Designing an antibody against ZapA

A phenylalanine on a loop, between two short strands and beside a charged helix, marks this site on the cell division protein ZapA from Bacillota. The binder is an antibody Fv. Every structure and effect on binding described here is computed, with outcomes judged by an interface score rather than an experiment.

Target sequence: MNEDQKNKLTVMIFGQQYKIVGNASSNYMRMIAGHVDDKMRQIAESNPRLDTTKIAVLTAVNIADEYFRLKEEYDELVKLLEE

Starting antibody: VH: QVQLVESGGGLVKPGGSLRLSCAASGFTISNLFMSWVRQAPGKGLEWVGRIRNRLYRYTTDYAAPVKGRFTFSRDDSKNTLYLQMSSLKTEDTALYYCTTDPYSYDGDEEVVNYWGQGTLVTVSS VL: DIQMTQSPSSLSASVGDRVTITCRASQSIFSYLNWYQQKPGKAPKFLIYAASNLAGGVPSRFRGSGSGTDFTLTISSLQPEDFATYYCQQTMYSRYTFGQGTKVEIK

Folding the sequences together gives this model.
């Protein structure tokens, strides 16, 4: 809501610069941007026929998969601790 | 002041082994990817490879001519990068630089690329 | 591996000249292209990153441009300290590659 309390920075993702605004620290936001950038480059190298839009979508799918796998592991750990 | 200092170069016979070190001072390497670049006398720059940080589990990429013969490692607690070379060939004769990987950020929001002065490896009968 | 081809391999120029060096990648590297300057007996110096961004402390007479496969480094008015060898480097793919270098000499 209040933009004066948000960090603003410019990052490079897949060769393009983006202005990112967020509540996290600049170092954390750069880490996230670097992770997305690295994933996009890996996918582009493995899939040389894809255009940038498809690379971005496939990157989002891969990151979503990582999230749900980690969430499943987390939910199992929580379930064990509740016993 | 920022500094990278390579050491461990020298004369070695073909088939031999050598271990290079790169000590960093004035900055911390723990969050950075690190690279080795070599330059044969009178020749151009040749990328040797990269080692990623702990977040990426120290995974590595090697240039084709050295893959299987060179191994990178790092000790972040000593702020030091290592290059283990084996099965050395005369073609490996070069000045070996350690450098930060391009696009590295050292927490200052500036893109940095630091280089050492190199250590000479000579592979000769 | 991606081949990086620089043109020319060498050139002779006078102080004050505009110098243009080109770098061509064998396939698209988008904007993942760096430029380095190296003087004899010295380590390379970082000049340009991401095709067009000046590294810290680099004079504004240096300019990088291009994307995809074709890139240029331009020095708008050559100075005595600019006589050096210049290298391009792609960092798009897992194995980075340098161009063969362009030597800029005093005419």
């Amino acid at each position: 809501m209040n933009e004066d309390q948000k960090n603003k920075l410019t990052v490079m993702i897949f060769g393009q610069q983006y202005k990112i605004v967020g509540n996290a620290s600049s170092n954390y936001m750069r880490m996230i941007a670097g992770h997305v950038d690295d994933k996009m480059r890996q996918i582009a190298e493995s899939n040389p026929r894809l255009d940038t839009t498809k690379i971005a979508v496939l990157t989002a799918v891969n990151i979503a998969d990582e999230y749900f796998r980690l969430k499943e592991e987390y939910d199992e750990l929580v379930k064990l601790l509740e016993e | 002041q920022v500094q990278l200092v390579e050491s461990g170069g020298g004369l070695v016979k073909p088939g031999g082994s050598l271990r290079l070190s790169c000590a960093a001072s004035g900055f911390t390497i723990s969050n950075l990817f690190m690279s080795w670049v070599r330059q044969a006398p009178g020749k151009g720059l040749e990328w040797v490879g990269r080692i990623r940080n702990r977040l990426y589990r120290y995974t590595t990429d090697y240039a084709a001519p050295v893959k299987g013969r060179f191994t990178f490692s790092r000790d972040d607690s000593k702020n030091t990068l290592y290059l283990q070379m084996s099965s050395l060939k005369t073609e490996d004769t070069a000045l070996y630089y350690c450098t930060t990987d391009p696009y590295s950020y050292d927490g200052d929001e500036e893109v940095v690329n630091y280089w050492g002065q190199g250590t000479l490896v000579t592979v000769s009968s | 591996d991606i081949q990086m081809t620089q043109s020319p391999s060498s050139l002779s120029a006078s102080v004050g000249d505009r110098v243009t060096i080109t770098c061509r990648a064998s396939q698209s590297i988008f904007s993942y292209l760096n430029w380095y300057q190296q003087k004899p007996g010295k380590a390379p110096k970082f000049l340009i990153y991401a095709a067009s961004n000046l590294a810290g402390g680099v004079p504004s007479r240096f300019r990088g441009s291009g994307s995809g496969t074709d890139f240029t480094l331009t020095i708008s008015s050559l100075q005595p300290e600019d006589f050096a060898t210049y290298y391009c480097q792609q960092t798009m793919y897992s194995r980075y590659t340098f161009g063969q270098g362009t030597k800029v000499e005093i005419k």

Antibody residues are labelled heavy or light and numbered sequentially along each chain; unlabelled residues belong to the target. Each design adds mutations to the working design, the best so far, and replaces it only if superior.

Q: What does heavy Y103F + heavy Y105W + light S94V do to the starting antibody?

A: It is inferior by the score and cannot be placed with confidence. Originally, heavy Y103 rests on M12, heavy Y105 rests on R30, and light S94 hydrogen-bonds to E45. Lost hydroxyls or tryptophan's bulk could be responsible.

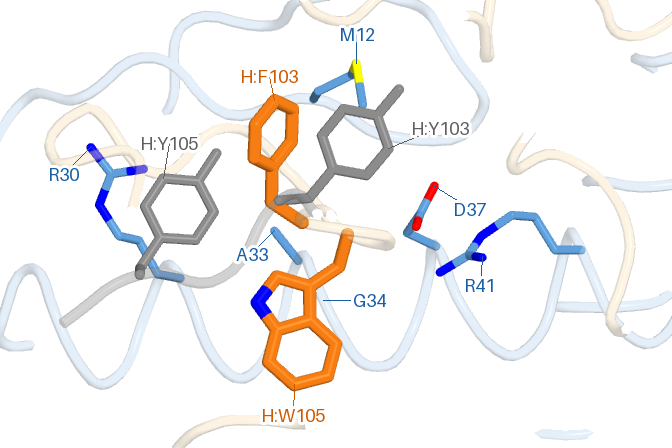
Heavy Y105W and Y103F are overlaid on the earlier pose near M12 and R30, with old side chains gray, new ones orange and target residues blue. Each close-up shows one of several predicted models, with close polar atoms joined by dashes; the description keeps to bonds found in a majority of the models.

Q: How does heavy Y56Q + heavy E109K + light T91Q fare?

A: It is far superior by the score and becomes the working design. Heavy Q56 trades tyrosine's packing on D38 for a hydrogen bond to H35, while heavy F33 and R52 settle against D38. Light Q91 keeps the backbone bond to R41, and heavy K109 has no stable contact. The rearrangement around D38 may explain the gain.

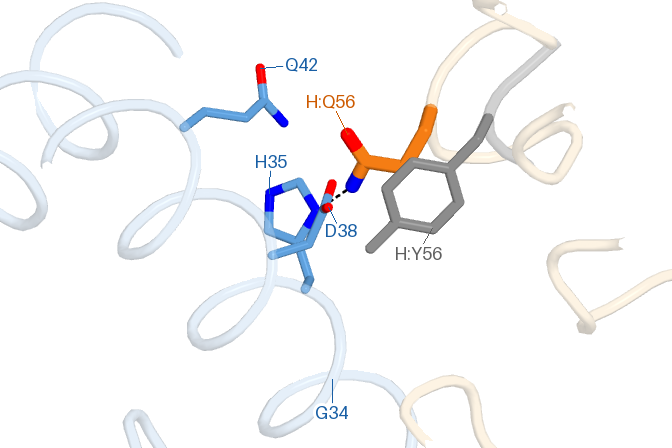
Heavy Y56Q is shown with H35 and D38.

Q: What about heavy D106E + light F30M + light Y93I?

A: By the score, it is inferior. Heavy position 106 still only grazes N27, and the light-chain replacements still meet F14 and E45. However, light S94 loses one hydrogen bond to E45, which may outweigh a new bond from heavy Q56 to D38.

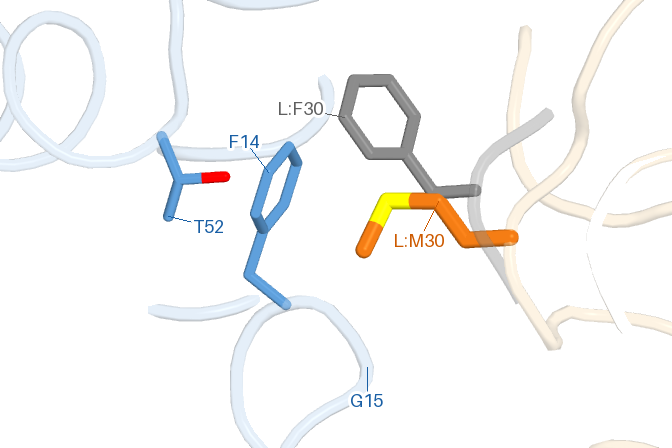
Light F30M is shown with F14 and G15.

Q: What follows from heavy R52N + heavy G107S?

A: The design is far inferior by the score, with no reliable pose. In the working design, heavy R52 forms a salt bridge with D38, and the backbone of heavy G107 bonds to N27 and R30. Asparagine cannot supply the charge, and serine may restrict the loop.

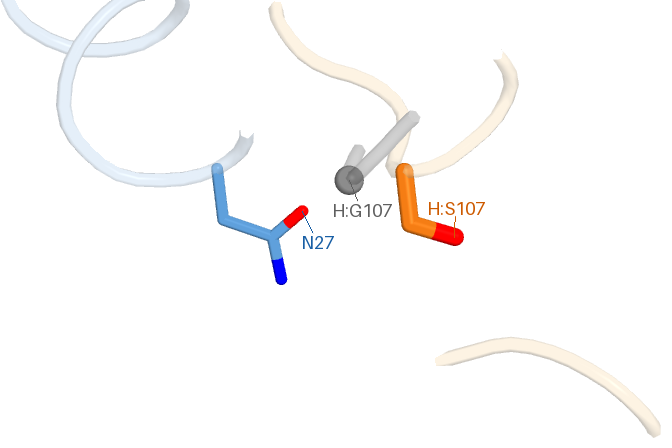
Heavy G107S is shown with N27.

Q: And heavy R52M + heavy G107W + light Y93N?

A: This is also far inferior by the score, and its placement is uncertain. Methionine has much of arginine's length but no charge for D38. Tryptophan may crowd the heavy loop, and asparagine offers E45 less packing surface than light Y93.

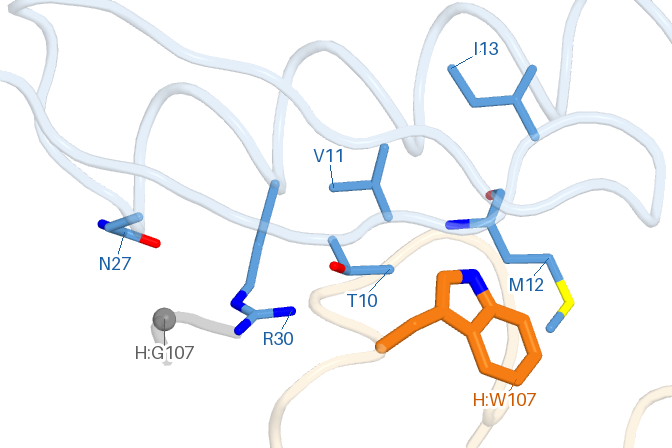
Heavy G107W is overlaid on the earlier pose near T10, M12, N27 and R30.

Q: Where does heavy N31D + heavy F33Y + light F30L lead?

A: It is superior by the score and is carried forward. Heavy Y33 keeps the ring against D38 and adds a hydrogen bond, a plausible source of the gain since a hydroxyl suits a carboxylate. Light L30 still covers F14, and heavy D31 has no lasting contact.

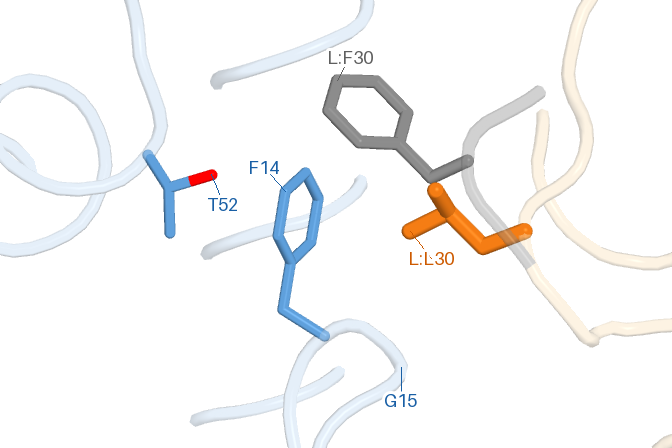
Light F30L is shown with F14 and G15.

Q: What happens with heavy R52L + light Y32H + light Y93K?

A: The result is far inferior by the score, without a dependable pose. Leucine cannot form a salt bridge with D38, and lysine replaces the ring on E45. Light Y32 normally packs on M12, F14, G15, D37 and R41, hydrogen-bonding to D37 and the backbone of F14 and G15. Histidine may be too short for that network.

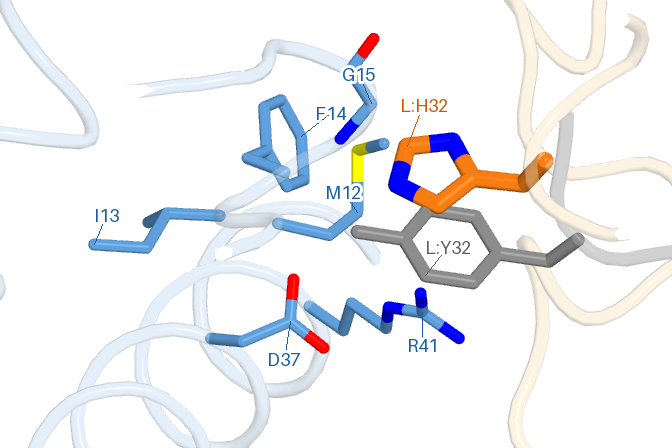
Light Y32H is shown with F14, G15, D37 and R41.

Q: How does heavy Q56S + light S31V compare?

A: Superior by the score, it becomes the working design. Heavy S56 keeps the bond to H35 with a smaller side chain. Light V31 packs on M12, which serine only brushed, and heavy D31 now meets M31. Better coverage of these two methionines may help.

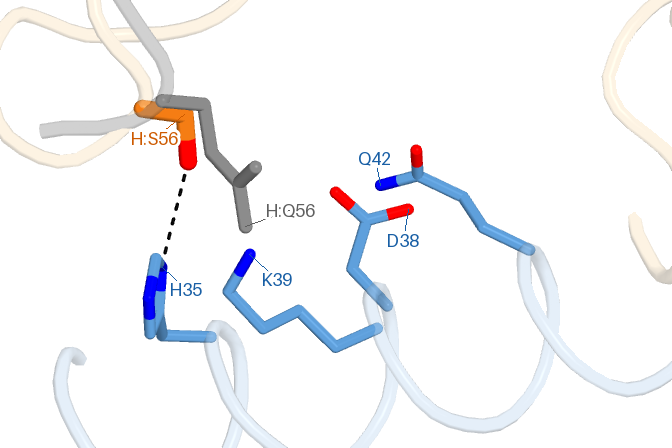
Heavy Q56S is shown with H35 and D38.

Q: What comes of heavy D101S + light V31S + light M92F?

A: It is about level by the score, so the working design stays. Light S31 gives up M12, light F92 packs on F14 and R41 as methionine did, and heavy position 101 has no steady contact either way. The M12 contact may be worth little, or another mutation may offset its loss.

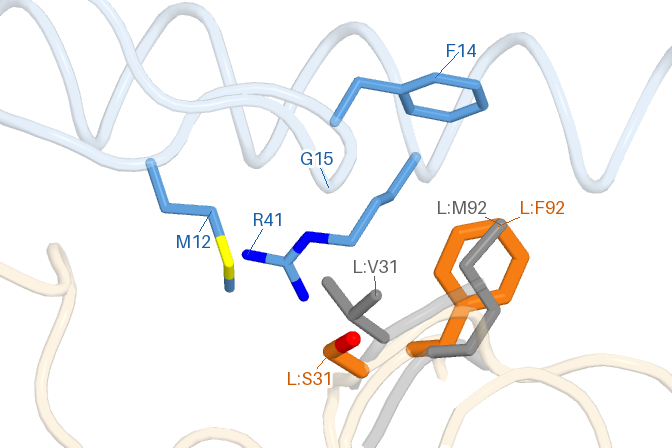
Light M92F and V31S are shown with M12, F14 and R41.

Q: What does heavy R52E + light L30I + light Y32H yield?

A: It is far inferior by the score, and no trustworthy pose emerges. Glutamate puts a negative charge where heavy R52 paired with D38, and histidine again replaces the well-connected light Y32. Either could mask the effect of isoleucine beside F14.

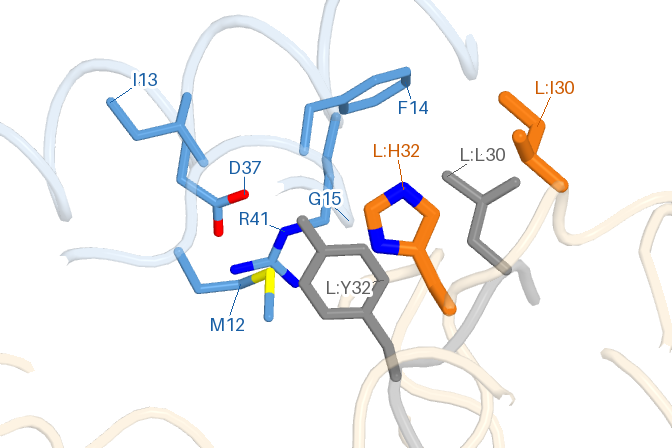
Light Y32H and L30I are shown with F14, G15, D37 and R41.

Q: What about heavy D106S + heavy K109E + light L30I?

A: This design is superior by the score and is kept. Heavy S106 leaves aspartate's contact with L9, packs on A33 and bonds to the backbones of M12 and R30. Heavy E109, the starting residue, replaces a like charge near R30 with a salt bridge. Heavy Y103 gains M12 and heavy Y105 gains N27 and M31, suggesting a better-seated loop. Light I30 still covers F14.

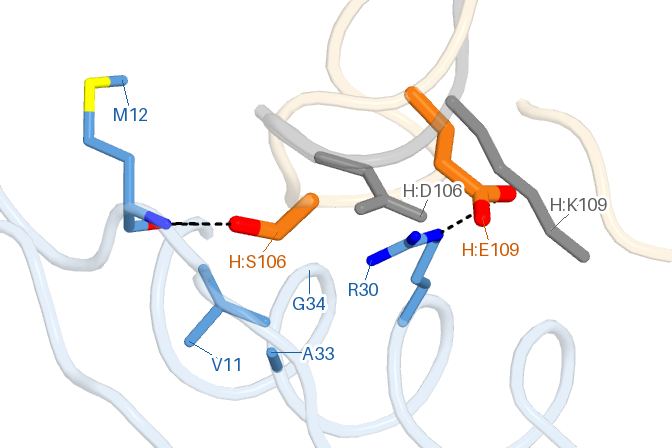
Heavy D106S and K109E are shown with M12, R30 and A33, the old binder overlaid on the new pose.

Q: How does heavy Y33E + heavy S106R + light Y32F perform?

A: By the score, it is far inferior. Heavy E33 sets a like charge beside D38, and heavy R106 loses serine's contacts. Light F32 still packs on F14 and R41 but, lacking the hydroxyl, makes none of tyrosine's hydrogen bonds. All three may contribute.

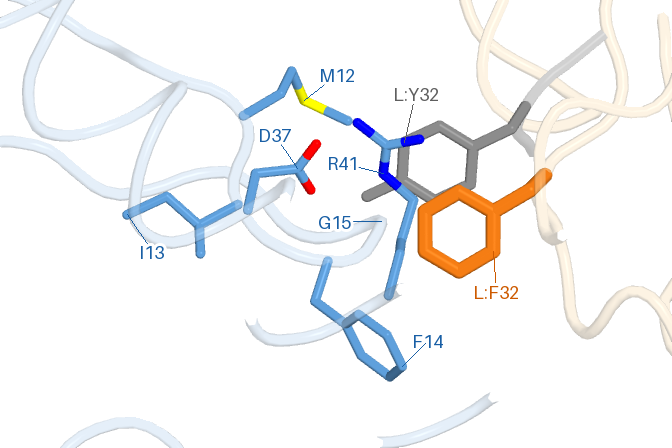
Light Y32F is shown with F14, G15, D37 and R41.

Q: What is the effect of heavy Y103R + light Y32R?

A: The pair is far inferior by the score. Heavy R103 leaves M12 and forms a salt bridge with D38, but both new arginines lie near the positive R41, and light R32 loses tyrosine's hydrogen bonds. The new bridge apparently cannot cover those costs.

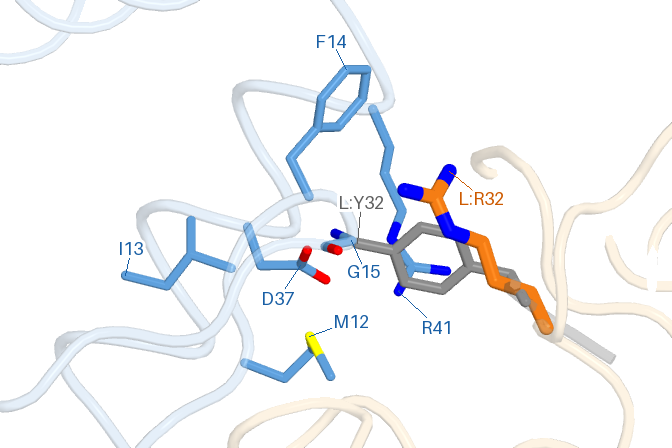
Light Y32R is shown with F14, D37 and R41.

Q: And heavy R52K + heavy S106R + light S94W?

A: That proves far inferior by the score. Heavy K52 keeps the D38 salt bridge, and light W94 still bonds to E45. Heavy R106 retains a backbone bond to R30 but loses M12 and A33, and heavy D108 stops packing on T10. Arginine may be too large at heavy position 106.

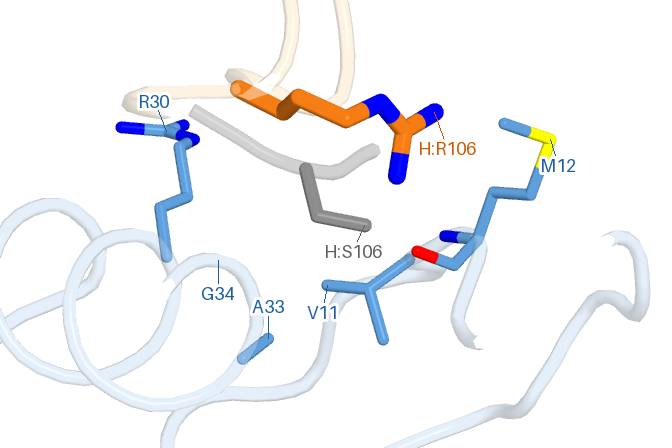
Heavy S106R is shown with M12, R30 and A33.

Q: Where does heavy S106G + heavy D108F + light V31I land?

A: It is inferior by the score. Heavy G106 bonds to the M12 and R30 backbones but no longer packs on A33. Heavy F108 spreads over T10, V11 and Q17 without aspartate's backbone bond to T10, and light I31 adds G15 to its M12 contact. The extra packing seems not to repay those losses.

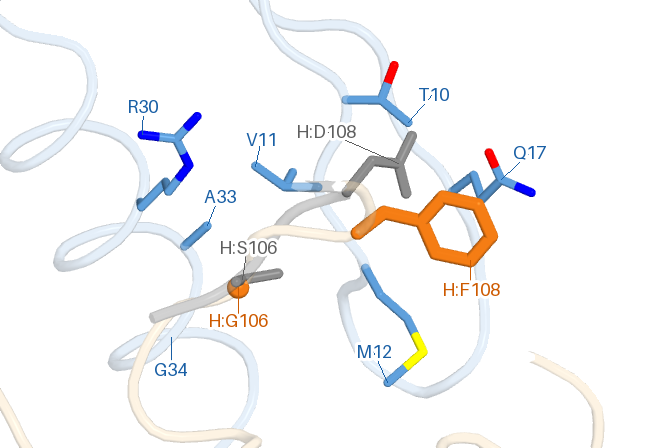
Heavy S106G and D108F are shown with T10, M12, Q17 and A33.

Q: What results from heavy D31F + heavy S104T + light V31S?

A: The combination is inferior by the score. Heavy F31 reaches N27 as well as M31, but heavy T104 loses serine's faint contacts and light S31 leaves M12. Heavy Y105 also loses M31, and heavy S106 loses R30 and A33, suggesting a displaced loop.

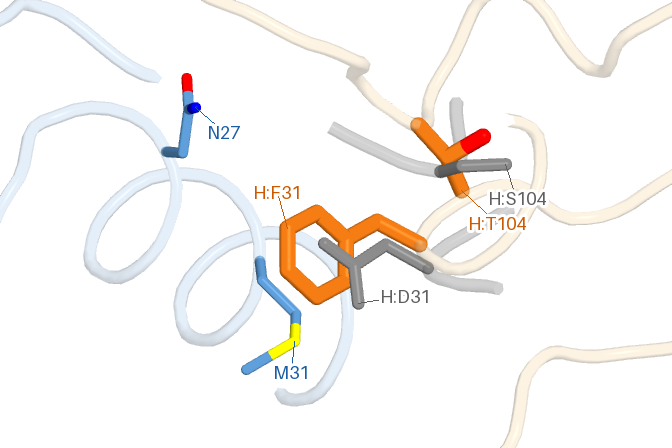
Heavy D31F and S104T are shown with N27 and M31.

Q: How does heavy R57T + heavy Y103S + light Y32V do?

A: It comes out far inferior by the score. Both tyrosine replacements merely graze R41, and light V31 also loses M12, probably leaving the strand and loop poorly covered. Heavy R57 had only marginal contact with L70 and E73 to lose.

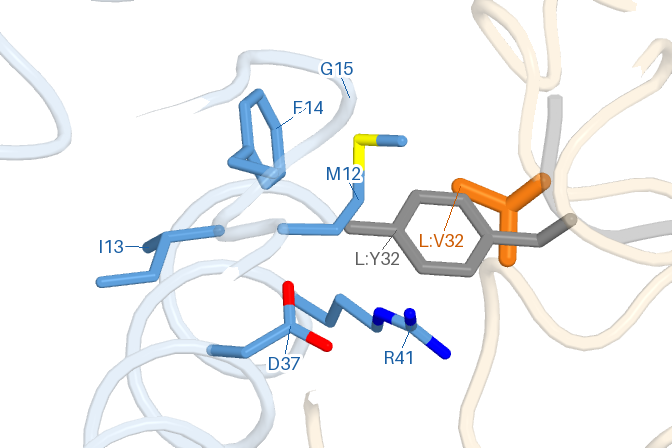
Light Y32V is shown with M12, F14, D37 and R41.

Q: What does heavy Y103F + heavy G107L do?

A: It is inferior by the score. Heavy F103 shifts from M12 to G34. Heavy L107 packs on T10 and Q17 and bonds to the T10 backbone, where glycine only skimmed the surface. But heavy Y105 loses N27, R30 and M31, so the loop may gain the strand at the helix's expense.

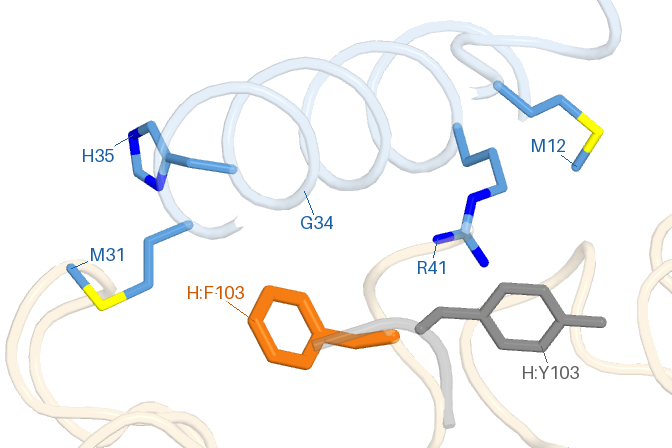
Heavy Y103F is shown with M12 and G34.

Q: Which design is best overall?

A: The best carries heavy N31D + F33Y + Y56S + D106S and light F30I + S31V + T91Q. It is far superior to the start by the score, with a confidently predicted interface.

Final antibody: VH: QVQLVESGGGLVKPGGSLRLSCAASGFTISDLYMSWVRQAPGKGLEWVGRIRNRLSRYTTDYAAPVKGRFTFSRDDSKNTLYLQMSSLKTEDTALYYCTTDPYSYSGDEEVVNYWGQGTLVTVSS VL: DIQMTQSPSSLSASVGDRVTITCRASQSIIVYLNWYQQKPGKAPKFLIYAASNLAGGVPSRFRGSGSGTDFTLTISSLQPEDFATYYCQQQMYSRYTFGQGTKVEIK

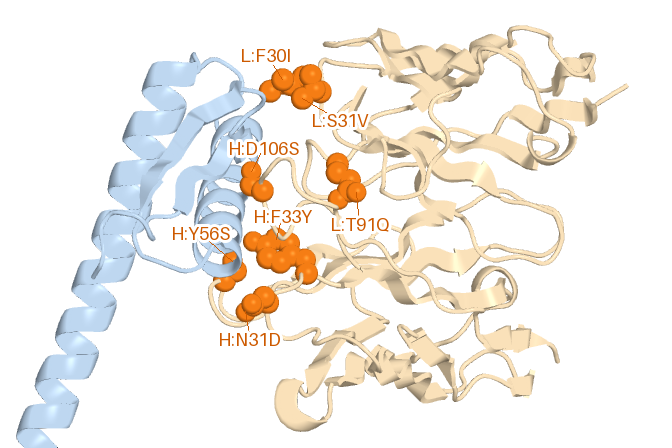
The final complex has the target in pale blue and the binder in pale orange, with side chains that differ from the start as orange spheres.

Q: What does this target want from a binder?

A: Mutations were always combined, so single-position preferences are inferences. Around M12 and F14, the predictions favor tyrosine at light 32, which also bonds to D37, supported by heavy Y103 and hydrophobic side chains at light 30, 31 and 92. Along the helix, they favor heavy R52 and Y33 for D38, a small polar residue at heavy 56 for H35, and light Y93 and S94 for E45. In the third heavy loop, they favor Y105 across N27, R30 and M31, small residues at 106 and 107 (serine and glycine), D108 against T10, and E109 opposite R30.

The predictions disfavor replacing light Y32 or heavy R52, adding bulk at heavy 106 or 107, and placing negative charge beside D38 or extra positive charge beside R41.